# Minibinder substitutions against PKHD-type hydroxylase IL0759

The target was PKHD-type hydroxylase IL0759 from Idiomarina loihiensis.

Target sequence: MILQISNAVDTDTVKSIVAGLDAGQFSDGKKTAGWAAKDVKNNQQLSGKKSEAATQVLLDRLQQNALVQSVMRPKQVARVTINRYQQGEYYGTHMDDSLMNGVRTDISFTLGLSPLSDFEGGELVIEDASGERSWRLGQGDILMYPSHYLHRVNPVTKGSRLAMIGWVQSLVKQPNYRELLFDIEQSLKAEFDANGKSENFDRLTKVFHNLLREWSDV

Starting binder sequence: DDVERLQAVAERIMKENGYDQAVLQYQRDAKTGKEYLRAIFYKDGKIRTEIFSADDPNVVVEVV

Co-folded model of the target and the binder:
């Protein structure tokens, strides 16, 4: 299940965070690349106390977003970073590490920090058995996808692309189970909205919680 | 291209109708190879689902 949420973080918060970033604190992204990815990673990464403060604010907003929480069902964040791609920069096809800081990476996410008008190219491309799909994420938009896909960032041909990238261990390891739980949860909320605490709502709620209890790995 | 066009339509619909958030699901029809966007729009916890075709992303194909 690959899901995009528009306005996952409000654009005013994202603009405030971006305005507080120090352009001089970006460094070569190869420093954090795995051994096989170094040759194809050509971007910049933010480090230091401002990066930690910025990512923490953005993570807190994602934690407050009920839709994001319903998609990911996070146990813990394995790693988060702010990356920048300037003109000519890219990240070639790669697989992310299966463990980061001892934490299993179940879900990758990309939170757009730049407006779409600030850059050309820089598509996030995800490869699966059926082919390729690409995304360009605007300010406050998030893409969440299982970490088991090969992916790349196409060259930025103009301007600058800024994003927060993260990896999450989910309570629910299996991607298909996360999709089922998300769909059931949306269905029970729609039933409540239409009919209140109906018999169908109670039945859907029973199914949801028993599956969540069975599939969660705490 | 097709994904970007479908995304722009969803963003316009959100703005025009005052939706707070949208879940965007891109789908491919196995028979035709056509791409669709299933968008789930949220306003004050209420849900509306719309489906758009890549062939004409300004036309709602189905409301569910």

Every structure and binding outcome described here was predicted by computation rather than measured.

## V3T+Q7K+Q25K

Under V3T+Q7K+Q25K, interaction with the target was predicted to be disfavoured, and the starting design remained the incumbent, the best so far. Binder Val3 had rested on target Trp135, Gln25 on target Leu3, and Gln7 had hydrogen-bonded to the target's Arg136 backbone. The mutant could not be placed reliably, leaving its contacts unknown.

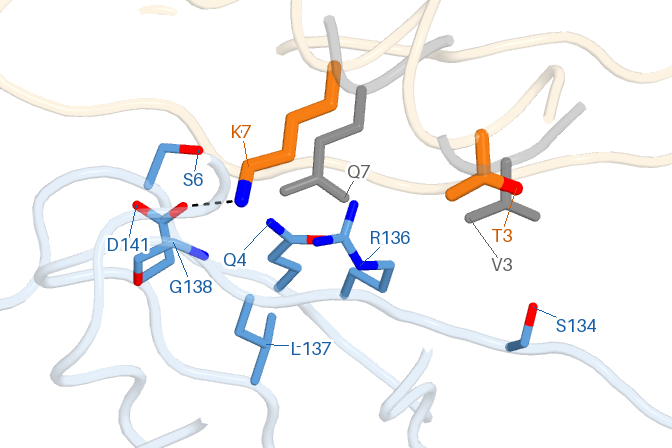
Q7K and V3T, with old side chains gray, new ones orange, and target residues, including Gln4, Ser134 and Arg136, blue. Throughout, dashed lines are the polar contacts of just the one model drawn; the text follows the consensus of the predictions, so the two can differ.

## Y42F+I47T

Y42F+I47T was a predicted affinity-enhancing change and became the incumbent. Binder Phe42 stayed against target Leu67 but lacked the hydroxyl that had bonded to target Gln186. Binder Thr47 gave up isoleucine's marginal contact with target Gln186 and Ala190, while binder Gln7 gained a hydrogen bond to target Gln4. These changes did not clearly explain the gain.

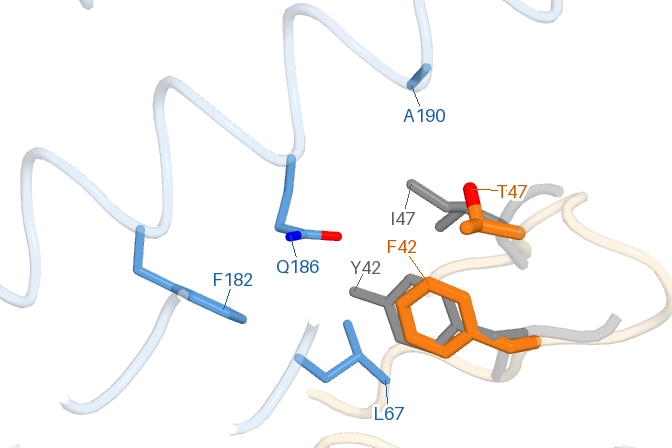
Y42F and I47T with target Leu67, Phe182, Gln186 and Ala190.

## L24Q+R28T

The L24Q+R28T mutant showed reduced binding in the prediction and was dropped. Binder Gln24 kept the backbone pairing with target Gln4 and added a hydrogen bond to target Ser6. Binder Thr28, however, lost arginine's hydrogen bonds to target Ser130 and its packing on Arg133, which may have outweighed the new bond.

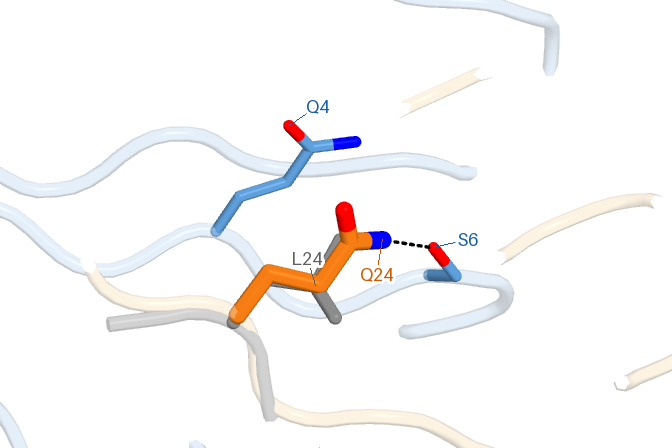
L24Q with target Gln4 and Ser6.

## Q7H+D20Y+F42M

Q7H+D20Y+F42M made predicted binding much weaker, so the incumbent stood. Binder Gln7 had contacted target Gln4 and Trp135, the Asp20 backbone had bonded to target Asn7, and Phe42 had lain against target Leu67. With no dependable model of the mutant complex, the loss could not be traced to one substitution.

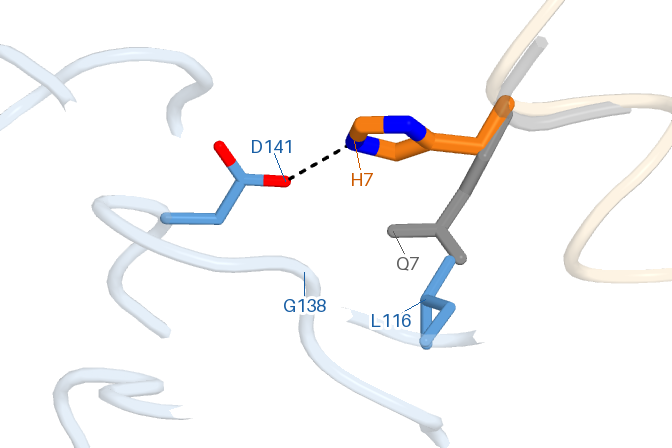
Q7H with target Leu116, Gly138 and Asp141, the old binder superimposed on the new pose.

## Q21L+Y26F+F42Y

Under Q21L+Y26F+F42Y, the modelled interaction was strongly disfavoured, and the mutant was discarded. The binder lost the Gln21 amide and Tyr26 hydroxyl, whose side chains had hydrogen-bonded to target Asn65 and Gln4 respectively, and regained a hydroxyl at position 42. Its placement was too uncertain to show which change mattered.

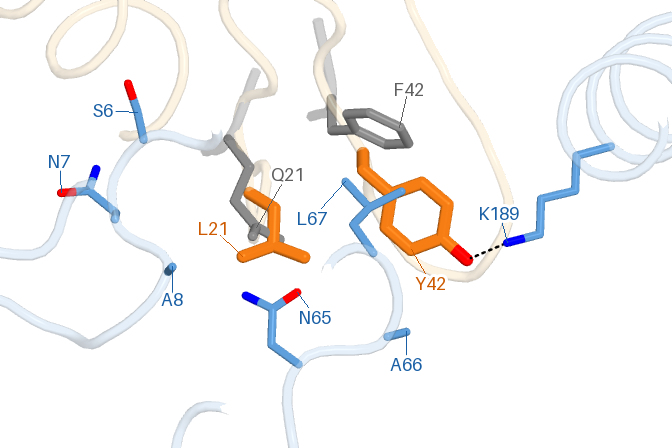
Q21L and F42Y with target residues including Asn7, Asn65 and Leu67.

## V3D+E4L+E35D

V3D+E4L+E35D was computed to enhance affinity and was carried forward. Binder Asp3 traded valine's contact with target Trp135 for a salt bridge to Arg133 and a hydrogen bond to the Ser134 backbone. Binder Leu4 removed a negative charge near target Glu123 and settled against Trp135 and Arg136. Binder Asp35 kept the existing bridge to target Arg133. Better charge matching along the first helix plausibly helped.

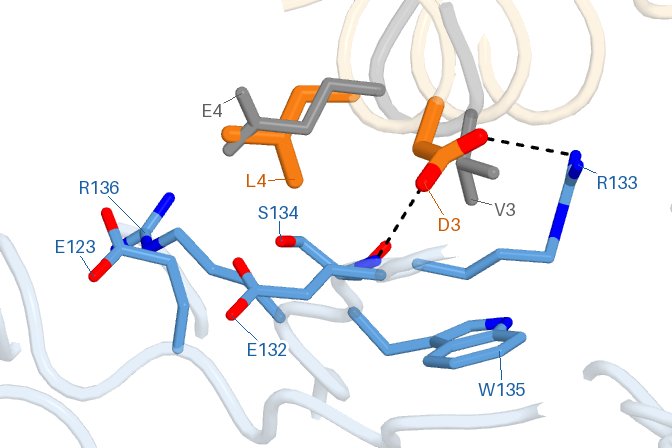
V3D and E4L with target residues including Glu123, Arg133, Trp135 and Arg136.

## D35E+F42Y

The D35E+F42Y mutant showed greatly reduced predicted binding and was not kept. Binder Glu35 still formed a salt bridge with target Arg133, and Tyr42 regained the bond to target Gln186. Yet the binder shifted, separating its Asp3 from the target's Ser134 backbone and its Leu4 from target Arg136. That movement may have been costly, though neither substitution was tested alone.

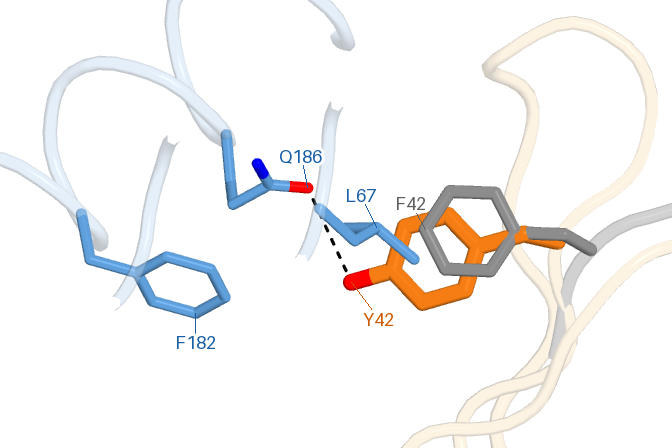
F42Y with target Leu67, Phe182 and Gln186.

## V23N+L24K+F42V

V23N+L24K+F42V made computed binding much weaker, leaving the incumbent in place. Binder Val23 had nestled among target Leu3, Leu67 and Phe182, Phe42 had also touched target Leu67, and Leu24 had paired with the target's Gln4 backbone. No trustworthy pose emerged, but a polar asparagine and a smaller residue at 42 probably suited this hydrophobic patch poorly.

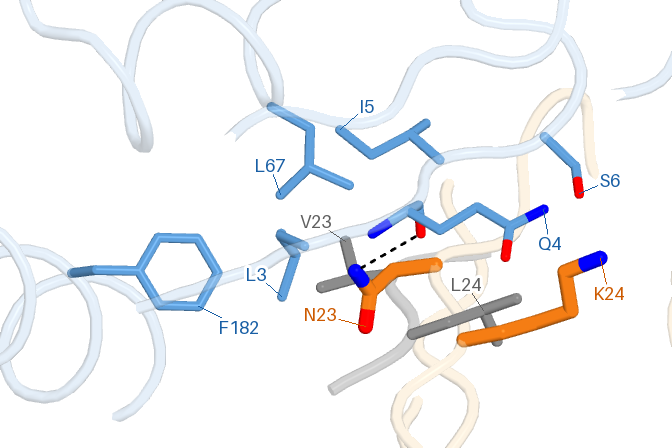
V23N and L24K with target residues including Leu3, Gln4, Leu67 and Phe182.

## Q25R+Y26F+P57G

Under Q25R+Y26F+P57G, interaction was predicted to be strongly favoured, and this mutant became the incumbent. Where binder Gln25 had leaned on target Leu3, Arg25 formed salt bridges with target Glu179 and Asp183. Binder Phe26 lost the bond to target Gln4 but stayed against Arg133 and Trp135, while binder position 57 remained without lasting contact. Binder Glu11 now bonded to target Gln4, and Met14 reached target Ser6 and Asn7. The salt bridges may have contributed, but their effect was not isolated.

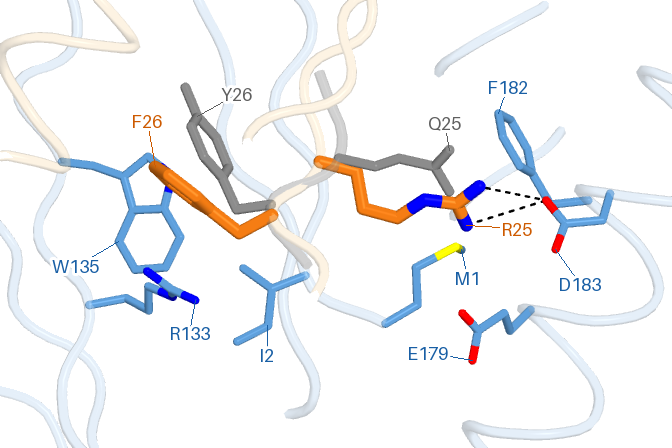
Q25R and Y26F with target residues including Arg133, Trp135, Glu179 and Asp183.

## Q27L+T47M+D55E

Q27L+T47M+D55E was a slightly affinity-reducing change in the model and was set aside. None of these binder positions had held a stable contact. Met47 now lay against target Lys189 and Ala190, Leu27 grazed target Arg133, and Glu55 stayed free. Elsewhere, binder Leu4 lost contact with target Ser134, and Glu11 its bond to target Gln4. The mixed changes offered no clear explanation.

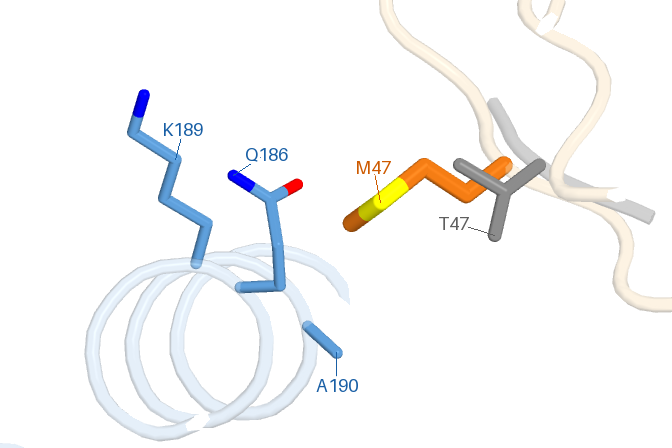
T47M with target Gln186, Lys189 and Ala190.

## Q7I+D20S+F26H

The Q7I+D20S+F26H mutant showed essentially unchanged predicted binding, so the incumbent stayed. Binder Ile7 lost glutamine's bond to the target's Ser134 backbone and only brushed Gln4 and Trp135. Binder Ser20 preserved the backbone bond to target Asn7, and His26 sat against target Arg133 and Trp135, suggesting that another flat ring could serve there.

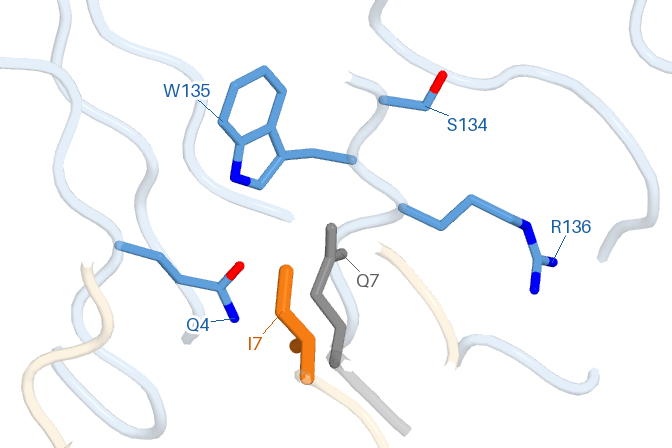
Q7I with target Gln4, Ser134, Trp135 and Arg136.

## Q7E+R25Y+F26D

Q7E+R25Y+F26D made modelled binding far weaker and was rejected. It removed the binder's positive charge facing target Glu179 and Asp183, and put acids at two binder positions that had touched target Trp135. Losing both salt bridges and ring packing was a plausible cause, although the new complex was too uncertain to inspect.

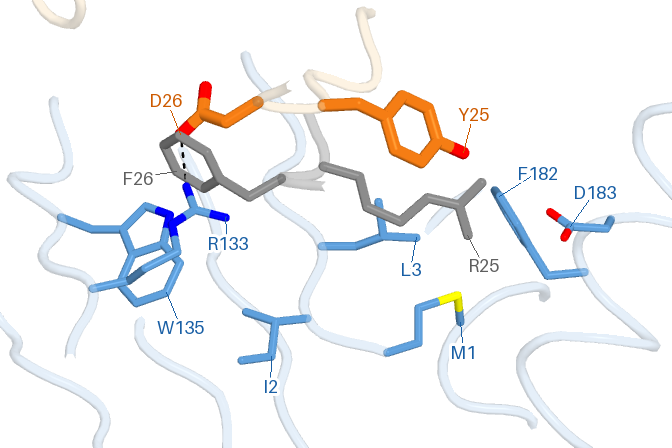
R25Y and F26D with target residues including Arg133, Trp135 and Asp183.

## Q27E+F42Y+S53A

Under Q27E+F42Y+S53A, the predicted interaction was largely unaffected, and the incumbent was retained. Binder positions 27 and 53 made no persistent contact before or after. Binder Tyr42 remained on target Leu67 and added the Gln186 hydrogen bond without evident benefit, suggesting that tyrosine alone did not account for the earlier large losses.

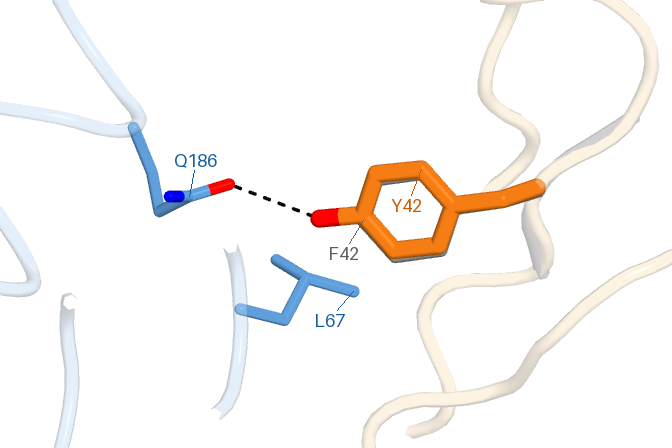
F42Y with target Leu67 and Gln186.

## E11A+R25Q+F42Y

E11A+R25Q+F42Y was computed to be roughly affinity-neutral and was not adopted. Binder Gln25 replaced the salt bridges with a hydrogen bond to target Glu179, and Tyr42 again bonded to target Gln186. Binder Ala11 lost the bond to target Gln4 but removed a negative charge near Asp141. Either these effects offset one another, or the salt bridges mattered less than they appeared to.

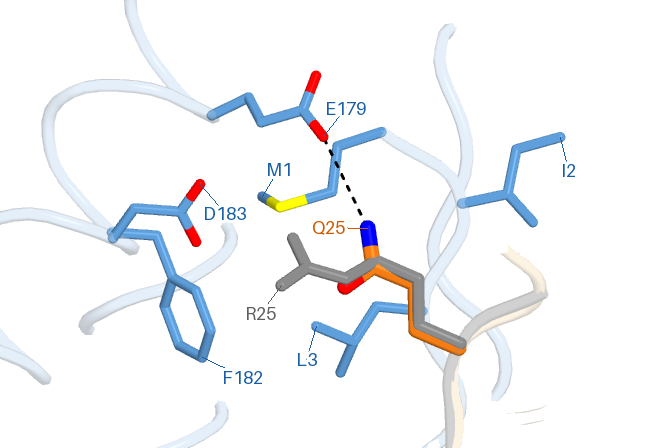
R25Q with target residues including Leu3, Glu179 and Asp183.

## A30R+V61A

The A30R+V61A mutant showed about the same predicted binding as the incumbent and did not replace it. Neither binder position, 30 in a loop or 61 in the fourth strand, engaged the target consistently before or after. Binder Arg28 lost its bond to the target's Ser130 backbone but also moved away from the like charge of Arg133.

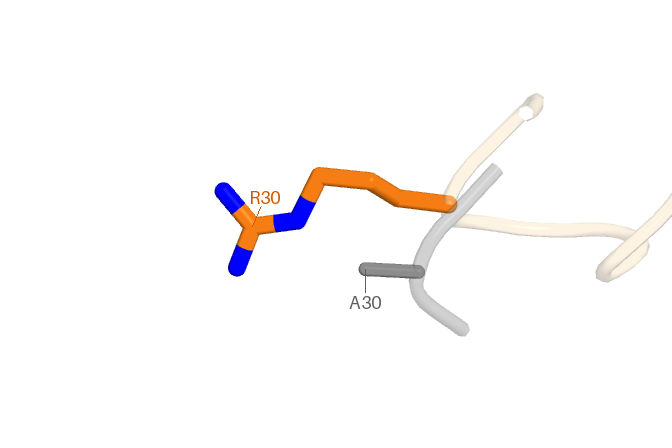
A30R, with no target residue near enough to draw.

## D3Q+D20N+G45S

D3Q+D20N+G45S made predicted binding weaker and was not kept. Binder Gln3 retained the bond to the target's Ser134 backbone but lost the Arg133 salt bridge. Binder Asn20 lost the backbone bond to target Asn7, while Ser45, like glycine, only skimmed target Asp193. Either lost interaction could have contributed.

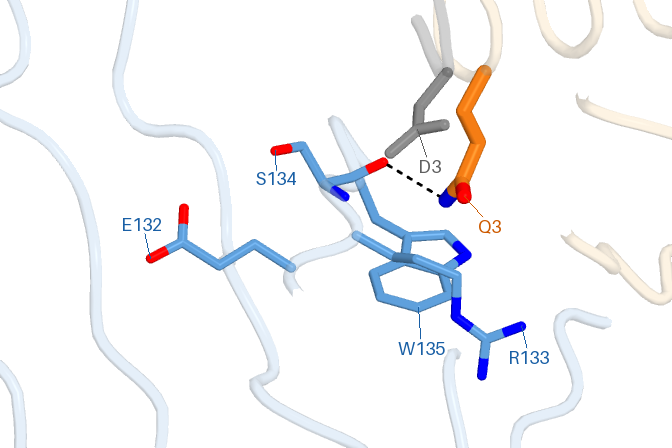
D3Q with target Glu132, Arg133, Ser134 and Trp135.

## V3D+E4L+Q25R+Y26F+E35D+Y42F+I47T+P57G

The best design overall carried these eight substitutions. It was predicted to bind far better than the starting design, with a confidently modelled interface.

Final binder sequence: DDDLRLQAVAERIMKENGYDQAVLRFQRDAKTGKDYLRAIFFKDGKTRTEIFSADDGNVVVEVV

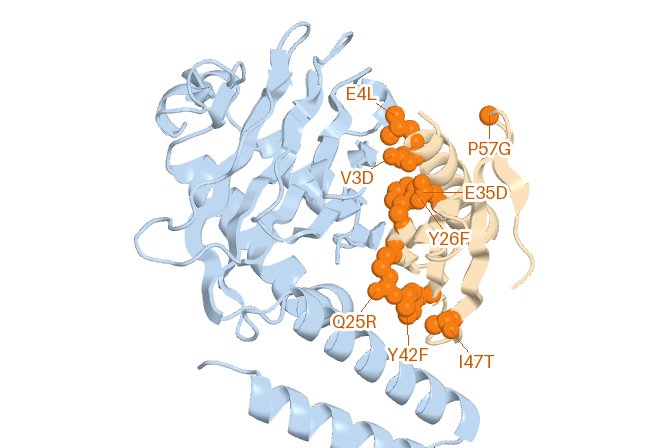
The whole final complex, with the target pale blue, the binder pale orange and side chains that differ from the start as orange spheres.

The predictions favoured a binder whose first strand paired, through the backbones of Ala22 and Leu24, with target Ser6 and Gln4. Beside that pairing, they favoured hydrophobic binder Val23 against target Leu3, Leu67 and Phe182, and an aromatic residue at binder position 42, where tyrosine offered no clear advantage over phenylalanine. Binder Gln21 added a hydrogen bond to target Asn65.

Around target Arg133 and Trp135, the preferred binder had short acids at 3 and 35, leucine at 4 and a ring at 26. Arginine at binder position 25 complemented target Glu179 and Asp183, although glutamine was tolerated in one combination.

The predictions argued against a polar residue at binder position 23, a nonaromatic one at 26 or 42, an acid at 4 near target Glu123, and loss of the charge at 3 or the arginine at 28. Because every mutant combined substitutions, each of these preferences remained an inference.